The target is a putative tRNA (cytidine(34)-2'-O)-methyltransferase from the SAR202 cluster, or possibly one domain of it.

Target sequence: MDCQPKLNVVLVTPEIPQNTGNIIRLCANVGAILHLVKPLGFRLDNSNLRRASLDYSDLVDIRLHDSIDSFWDGLSIETIYGAAISGSVLYTTPKYNPGDSIILGPESVGLPENILGRISPQNRVHIPMAPANRSLNISNATAIIVYEMWRQINFLGASISQYKDRSYFS

Starting minibinder sequence: SDTLTFRLDLANPYKVEVRRDGQWIEYTSENGLFVIQDGDQYLLIGFDEDNDGVPALEVADNEEELEAALQ

Here is the predicted structure of the unmutated complex.
């Protein structure tokens, strides 16, 4: 009864590894499950050893799907939202619940129409921007939307601090 | 399965856990590079110092692509 499902962040065919990496960090920070839909549009370019602190854990759960259908078929009754510039709904308008999903498309083109068309119009959300031909980096867009979703579910799973020596910004 | 489930610990780049047959299976690495077979494909996970503790991910569709990615 008290077990609440996590928020889901879905990246469809992500193209830029730095953006995916930033979103991995975001998902670890908010306790969201990250879903990646193949193909991944980037390559490993450096695998040097990494030093890490072992006085805490920094876990993130990731699902790598062969297709968007693999993601969709694994869902229960929770609501799926799509982020699109063409979305008619302000991202703050929906009532988000635990287990809800936000889908973001590839950096170059955004959500393809065959995916966007499967999302009800009231679940196609946008982030407002100042007038001009502007765009948002996908990792920033994801953070904005996910934190609003998390705010509406009362920051479920958040804690004040486990390790007070850590920098708040990194 | 058409979904590979895994878990990263961003504080410990020498370990990845993969969900297999209802169990978490631990993979370890001495250099922050992991190669995880998923059917006929391979998931490559690379941790390095330049990514601020955040991994790079790549999928190789066959052994030829895997060899190319590892060069």
């Amino acid at each position: 009864m008290d077990c609440q499902p996590k928020l889901n962040v879905v990246l469809v065919t992500p193209e830029i590894p730095q953006n995916t990496g930033n979103i991995i960090r975001l998902c670890a920070n908010v306790g969201a499950i990250l879903h990646l839909v193949k193909p991944l549009g980037f390559r490993l370019d450096n695998s040097n050893l990494r030093r890490a602190s072992l006085d805490y854990s920094d876990l993130v759960d990731i699902r790598l799907h062969d297709s968007i259908d693999s993601f969709w078929d694994g869902l229960s009754i929770e609501t799926i939202y799509g982020a699109a510039i063409s979305g008619s709904v302000l991202y703050t308008t929906p009532k988000y619940n635990p287990g809800d999903s936000i889908i973001l498309g590839p950096e170059s083109v955004g959500l393809p129409e065959n995916i966007l068309g499967r999302i009800s119009p009231q679940n196609r959300v946008h982030i407002p921007m100042a007038p001009a031909n502007r765009s948002l980096n996908i990792s920033n867009a994801t953070a904005i939307i996910v934190y609003e979703m998390w705010r509406q579910i009362n920051f479920l799973g958040a804690s004040i601090s486990q390790y007070k020596d850590r920098s708040y910004f990194s | 399965s058409d979904t590979l489930t895994f878990r990263l610990d961003l504080a410990n780049p020498y370990k990845v856990e993969v969900r297999r047959d209802g169990q978490w299976i631990e993979y370890t690495s001495e250099n922050g590079l992991f190669v995880i077979q998923d059917g006929d494909q391979y998931l490559l996970i690379g941790f390095d110092e330049d990514n601020d503790g955040v991994p790079a991910l790549e999928v190789a569709d066959n052994e030829e692509e895997l060899e190319a990615a590892l060069q």

All structures and changes in binding described here come from computation, not from measurement.

## Trial 1: Positions 26 and 58

Changing the binder's glutamate 26 to proline and glutamate 58 to glutamine gives higher predicted affinity. Position 26 has no lasting target contact either way. Glu58 rests against the target's Arg43 and hydrogen-bonds to its Leu44 backbone, whereas Gln58 only grazes that loop. Elsewhere, binder Asn12 gains a hydrogen bond to target Ser53. The contacts do not reveal which mutation helps, and both enter the working design.

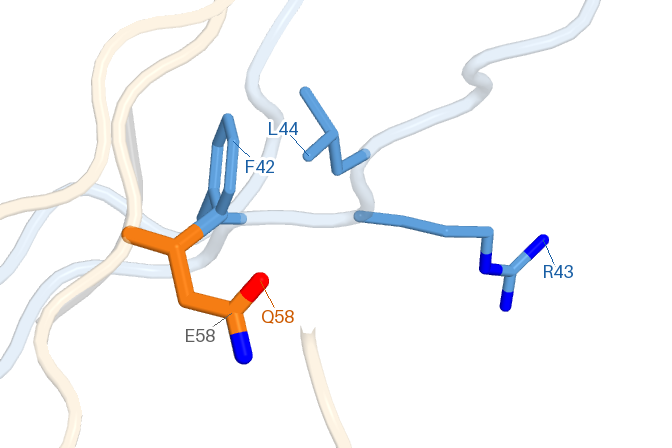
Glutamate 58 to glutamine beside target Phe42, Arg43 and Leu44, with the old side chain gray, the new one orange and the target blue. In every panel, a dashed line is a polar contact in that particular model; the text goes by what most predictions agree on, which may be fewer bonds.

## Trial 2: Positions 14 and 57

With tyrosine 14 to phenylalanine and leucine 57 to methionine, predicted affinity is lower. Tyr14 lies against the target's Arg50, a contact Phe14 gives up. Met57 reaches target Leu36, which Leu57 only brushes, but binder Arg7 loses its salt bridge to target Asp61. Either mutation could be responsible, and neither is kept.

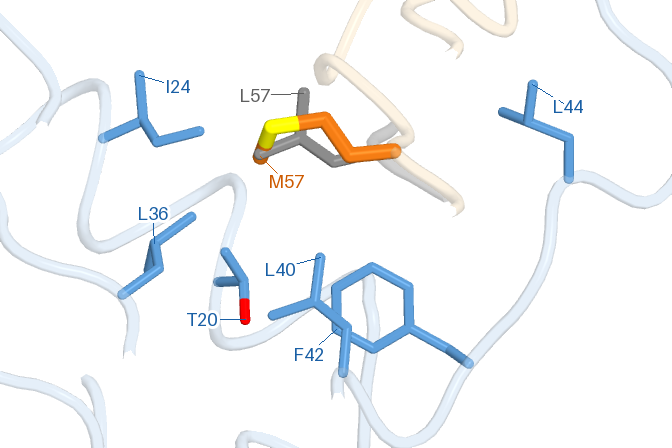
Leucine 57 to methionine among target Ile24, Leu36, Leu40 and Phe42.

## Trial 3: Positions 3, 11 and 41

Together, threonine 3 to valine, alanine 11 to serine and glutamine 41 to glutamate leave predicted affinity much lower. Val3 lacks the hydroxyl that bonds to target His65. Ser11 trades a backbone hydrogen bond with target Leu54 for a bond to target Tyr56. Glu41 turns a hydrogen bond with target Lys38 into a salt bridge, but also approaches target Asp66, where repulsion may offset the gain. All three are discarded.

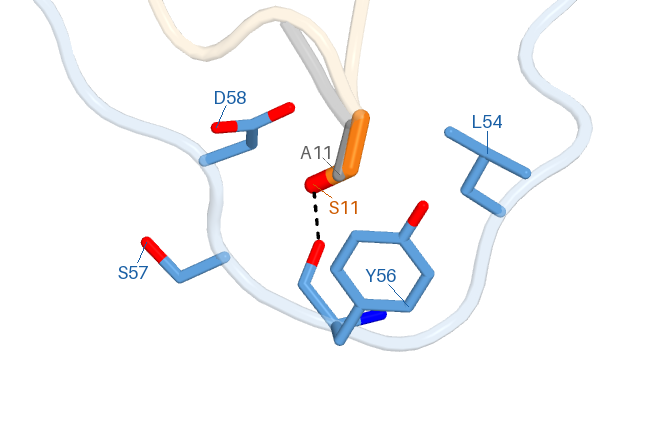
Alanine 11 to serine near target Leu54, Tyr56 and Ser57.

## Trial 4: Position 9

Aspartate 9 to isoleucine leaves predicted affinity about the same. Asp9 touches the target's Ser57 and Leu59 and hydrogen-bonds to its Asp58 backbone. Ile9 retains only Leu59, where hydrophobic contact may compensate for the missing bond. The working design keeps aspartate.

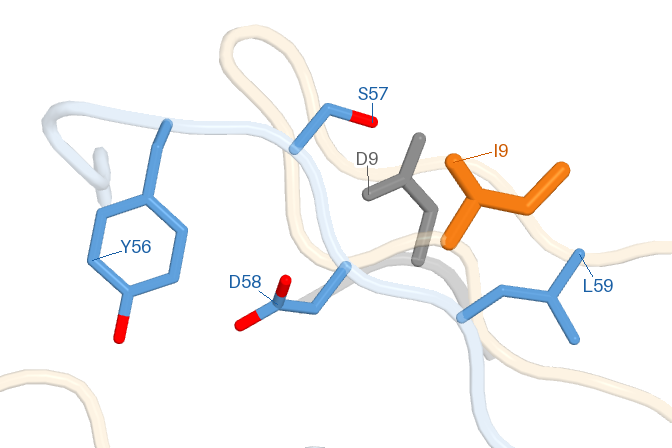
Aspartate 9 to isoleucine beside target Ser57, Asp58 and Leu59.

## Trial 5: Position 57

Predicted affinity is essentially unchanged by leucine 57 to phenylalanine. The larger ring settles against target Ile24, Leu36 and Phe42, a hydrophobic patch that leucine hardly reaches. The chemistry suits the site, yet more contact does not by itself improve the prediction. The mutation is not carried forward from this trial.

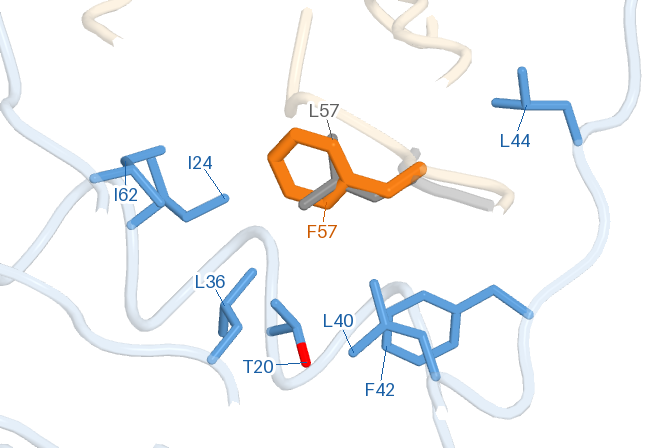
Leucine 57 to phenylalanine among target Ile24, Leu36 and Phe42.

## Trial 6: Position 47

Phenylalanine 47 to leucine lowers predicted affinity. Both side chains only skim the target near Leu49, but the binder's Glu49 and Asp50 lose their hydrogen bonds to target Asn48. The ring may help hold that neighboring binder loop in place, and it stays.

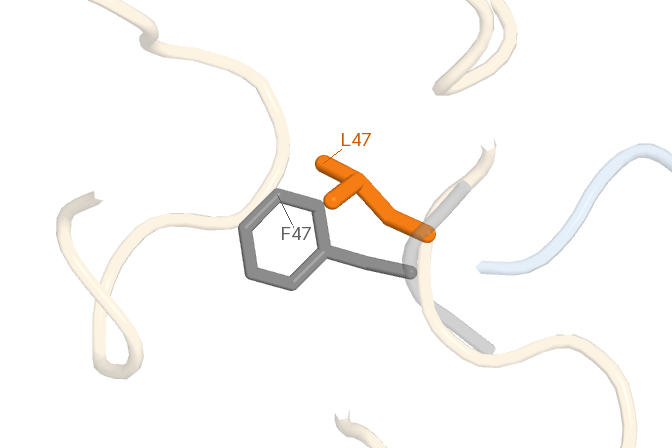
Phenylalanine 47 to leucine, with no target residue close enough to draw.

## Trial 7: Position 8

After leucine 8 to asparagine, predicted affinity is far lower. Leu8, in the binder's first strand, pairs its backbone with target Val60 and lays its side chain against Val60 and Ile62. The variant cannot be placed reliably on the target, so its contacts are unknown. A polar amide probably fits poorly on this nonpolar surface, and leucine remains.

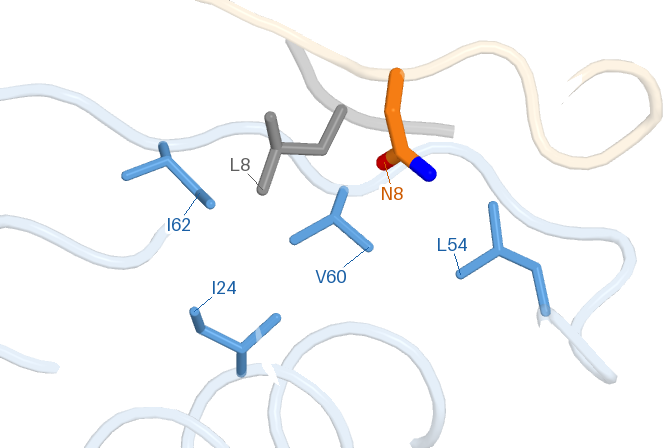
Leucine 8 to asparagine near target Ile24, Val60 and Ile62.

## Trial 8: Position 8

Leucine 8 to isoleucine makes predicted affinity much lower. Ile8 preserves the backbone pairing and the contact with target Ile62, but no longer packs against target Val60. Isoleucine is just as large and nonpolar but branches nearer the backbone, so this site appears to select for shape as well as hydrophobicity. Leucine is retained.

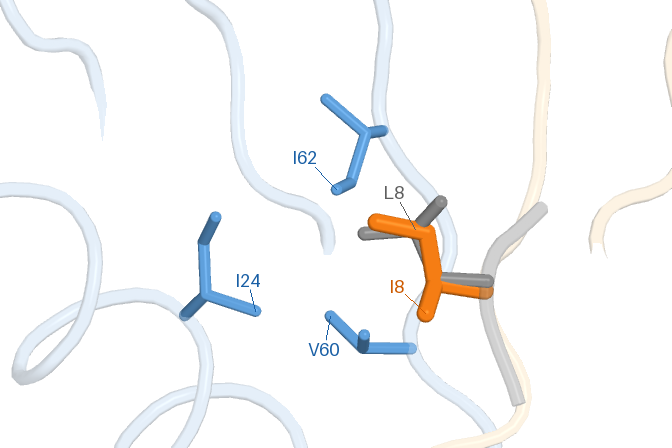
Isoleucine replacing leucine 8 beside target Ile24, Val60 and Ile62.

## Trial 9: Positions 2, 3 and 53

Combining aspartate 2 to histidine, threonine 3 to leucine and glycine 53 to tyrosine yields much lower predicted affinity. His2 still pairs with target Asp66 but gives up the hydrogen bond to target Ser70, and Leu3 cannot bond to target His65. Tyr53 adds contact with the target's Arg51 and Ala52, though a bulky residue may strain a backbone that suits glycine. The effects cannot be separated, and the set is dropped.

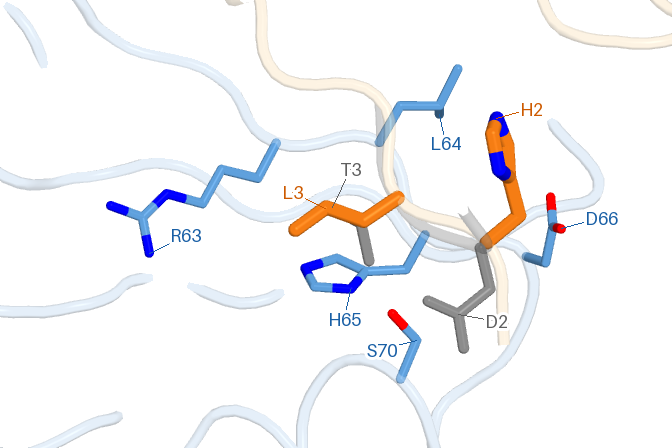
Aspartate 2 to histidine and threonine 3 to leucine near target His65, Asp66 and Ser70.

## Trial 10: Position 52

Predicted affinity is lower with aspartate 52 to serine. Both residues hydrogen-bond to target Arg25 through their backbone, so the local contacts do not explain the drop. Removing a negative charge near that arginine may contribute. Asp52 stays.

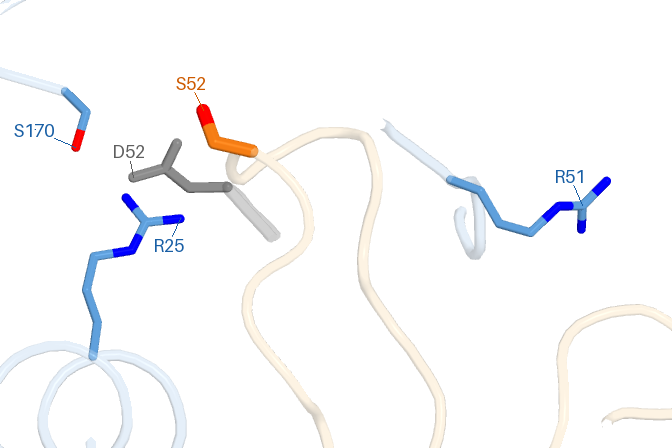
Aspartate 52 to serine near target Arg25 and Arg51.

## Trial 11: Positions 14, 50 and 57

Tyrosine 14 to aspartate, aspartate 50 to glutamate and leucine 57 to phenylalanine together produce higher predicted affinity. Asp14 leaves target Arg50 and just reaches Arg51, while Glu50 loses the hydrogen bond to target Asn48. Phe57 again meets the target's Ile24, Leu36 and Phe42. Since it makes little difference alone, the gain presumably needs at least one of the other mutations, perhaps through added negative charge near the target's arginines. All three join the working design.

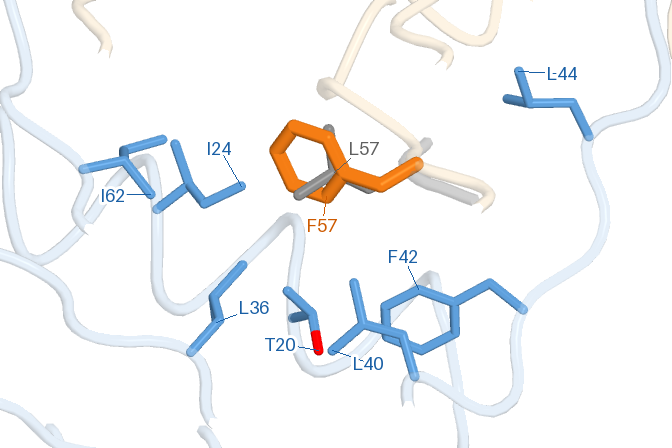
Leucine 57 to phenylalanine beside target Ile24, Leu36, Leu40 and Phe42.

## Trial 12: Positions 3, 12 and 31

With threonine 3 to methionine, asparagine 12 to leucine and asparagine 31 to leucine, predicted affinity falls sharply. Met3 loses the hydrogen bond to target His65, and Leu12 exchanges a bond to the target's Tyr56 backbone for contact with its Ser53 and Leu54. Position 31 remains at the fringe. Trading hydrogen bonds for nonpolar bulk is a plausible cause, and none of the mutations is kept.

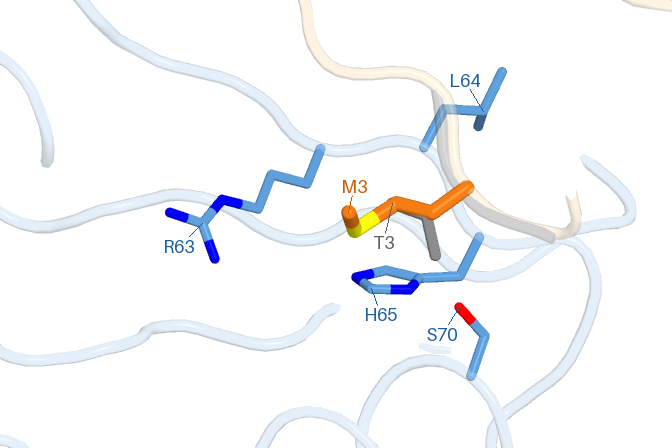
Threonine 3 to methionine beside target Arg63 and His65.

## Trial 13: Positions 38 and 55

Aspartate 38 to alanine, paired with proline 55 to aspartate, gives far lower predicted affinity. Asp38 has no persistent target contact in the working design, whereas Pro55 rests on target Ile24. No dependable bound structure emerges for the variant. Replacing a rigid, nonpolar ring with a charge is the likelier problem, although this pair cannot establish that. Both are rejected.

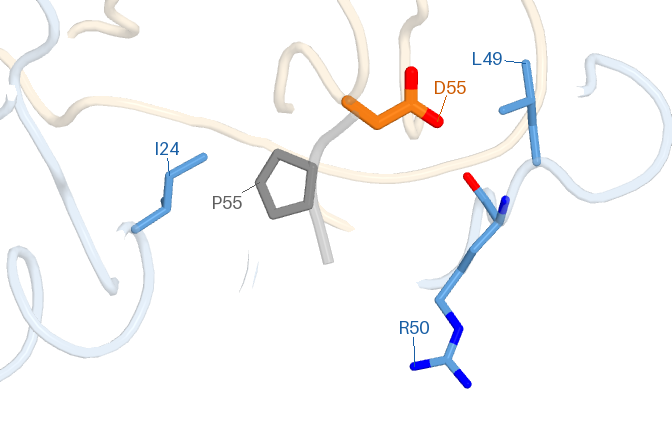
Proline 55 to aspartate near target Ile24, with the variant overlaid on the earlier design's pose.

## Trial 14: Position 54

Valine 54 to leucine raises predicted affinity. Val54 sits against Gly21 and Arg25 on a target helix, and the longer leucine also reaches Asn22. Glycine leaves room on a helix surface, which leucine probably fills more completely. The binder's Asn12 and Asp14 also gain hydrogen bonds to target Ser53. The working design takes up this mutation.

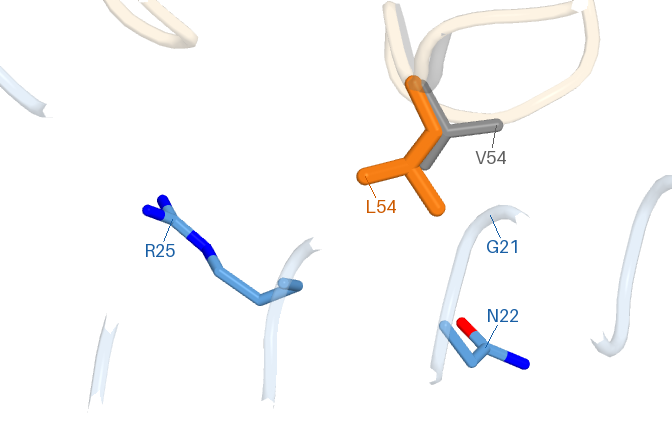
Valine 54 to leucine against target Gly21, Asn22 and Arg25.

## Trial 15: Positions 14 and 57

Predicted affinity is much lower after aspartate 14 to tyrosine and phenylalanine 57 to leucine. Tyr14 leans on target Arg51 instead of bonding to Ser53, and Leu57 only brushes the patch that phenylalanine covers. Both restore starting residues, so at least one of Asp14 and Phe57 appears important in this background. The working design keeps both.

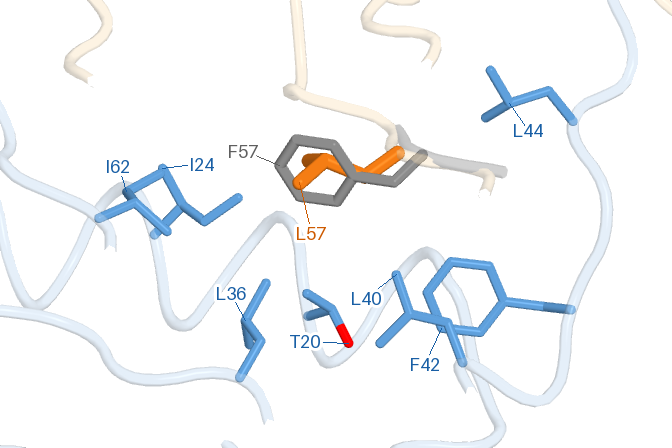
Phenylalanine 57 to leucine among target Ile24, Leu36 and Phe42.

## Trial 16: Positions 7 and 53

Arginine 7 to histidine with glycine 53 to arginine results in much lower predicted affinity. Arg7 lies over target Leu59 and forms a salt bridge with Asp61, while the shorter, mostly neutral histidine merely touches Asp61. Arg53 makes little contact and brings positive charge near target Arg25. The salt bridge also disappears in trial 11, where the prediction improves, so its loss may not be the whole explanation. Neither mutation is adopted.

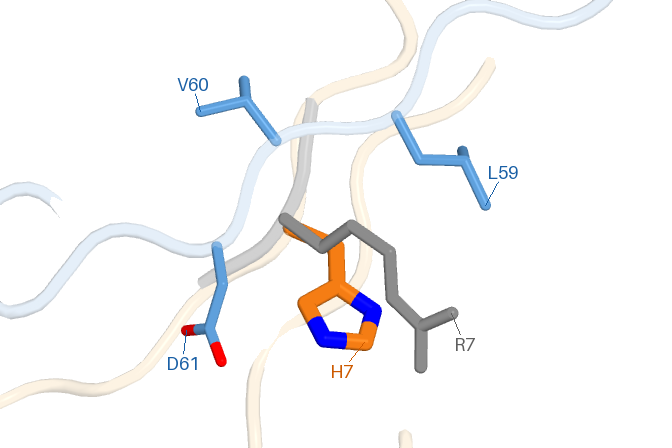
Arginine 7 to histidine beside target Leu59 and Asp61.

## Trial 17: Position 9

Aspartate 9 to glutamate leaves predicted affinity far lower. Glu9 still touches the target's Ser57 and Leu59 but loses the hydrogen bonds to Ser57 and the Asp58 backbone. Isoleucine is tolerated in trial 4 without such bonds, so the cost may lie in a charge pushed out of reach of its partners. Asp9 remains.

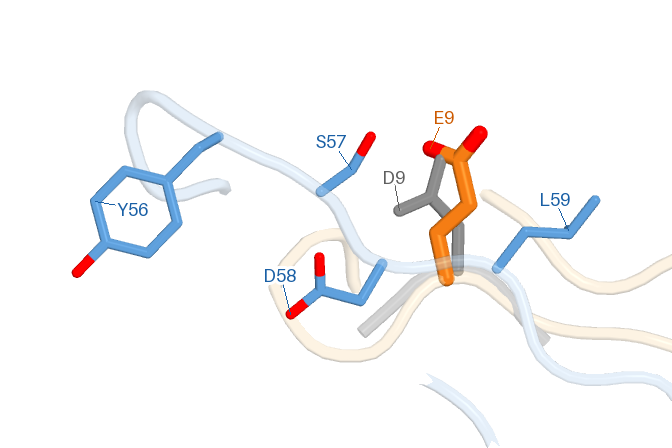
Aspartate 9 to glutamate near target Ser57, Asp58 and Leu59.

## The resulting design

The best design is that of trial 14, with far higher predicted affinity than the start and a confidently modelled interface. Its new residues are Asp14, Pro26, Glu50, Leu54, Phe57 and Gln58.

Final sequence: SDTLTFRLDLANPDKVEVRRDGQWIPYTSENGLFVIQDGDQYLLIGFDEENDGLPAFQVADNEEELEAALQ

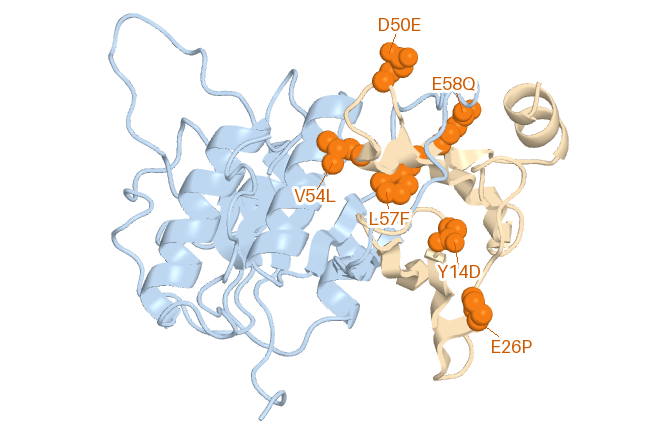
The final complex, with the target pale blue, the binder pale orange and the changed side chains as orange spheres.

## What the target wants

The predictions favor a binder whose positions 2 to 10 pair backbone to backbone with the target stretch from Asp58 to Asp66. Along it, they favor leucine at 8 over either asparagine or isoleucine, and aspartate or isoleucine at 9 over glutamate. Thr3 and Arg7, bonding to target His65 and Asp61, look worth keeping, although neither is tested alone.

A second, nonpolar surface comes from binder Leu54 on the target helix at Gly21, Pro55 on target Ile24, and Phe57 against the target's Ile24, Leu36 and Phe42. Of these, only Leu54 improves predicted affinity as a single mutation. Around this core, the predictions favor polar residues at binder positions 12 and 14 facing target Ser53, along with Phe47 and Asp52.

They argue against polar groups on the hydrophobic contacts and against trading hydrogen bonds for bulk. Enlarging binder Gly53 also looks risky, though that evidence comes only from combined mutations.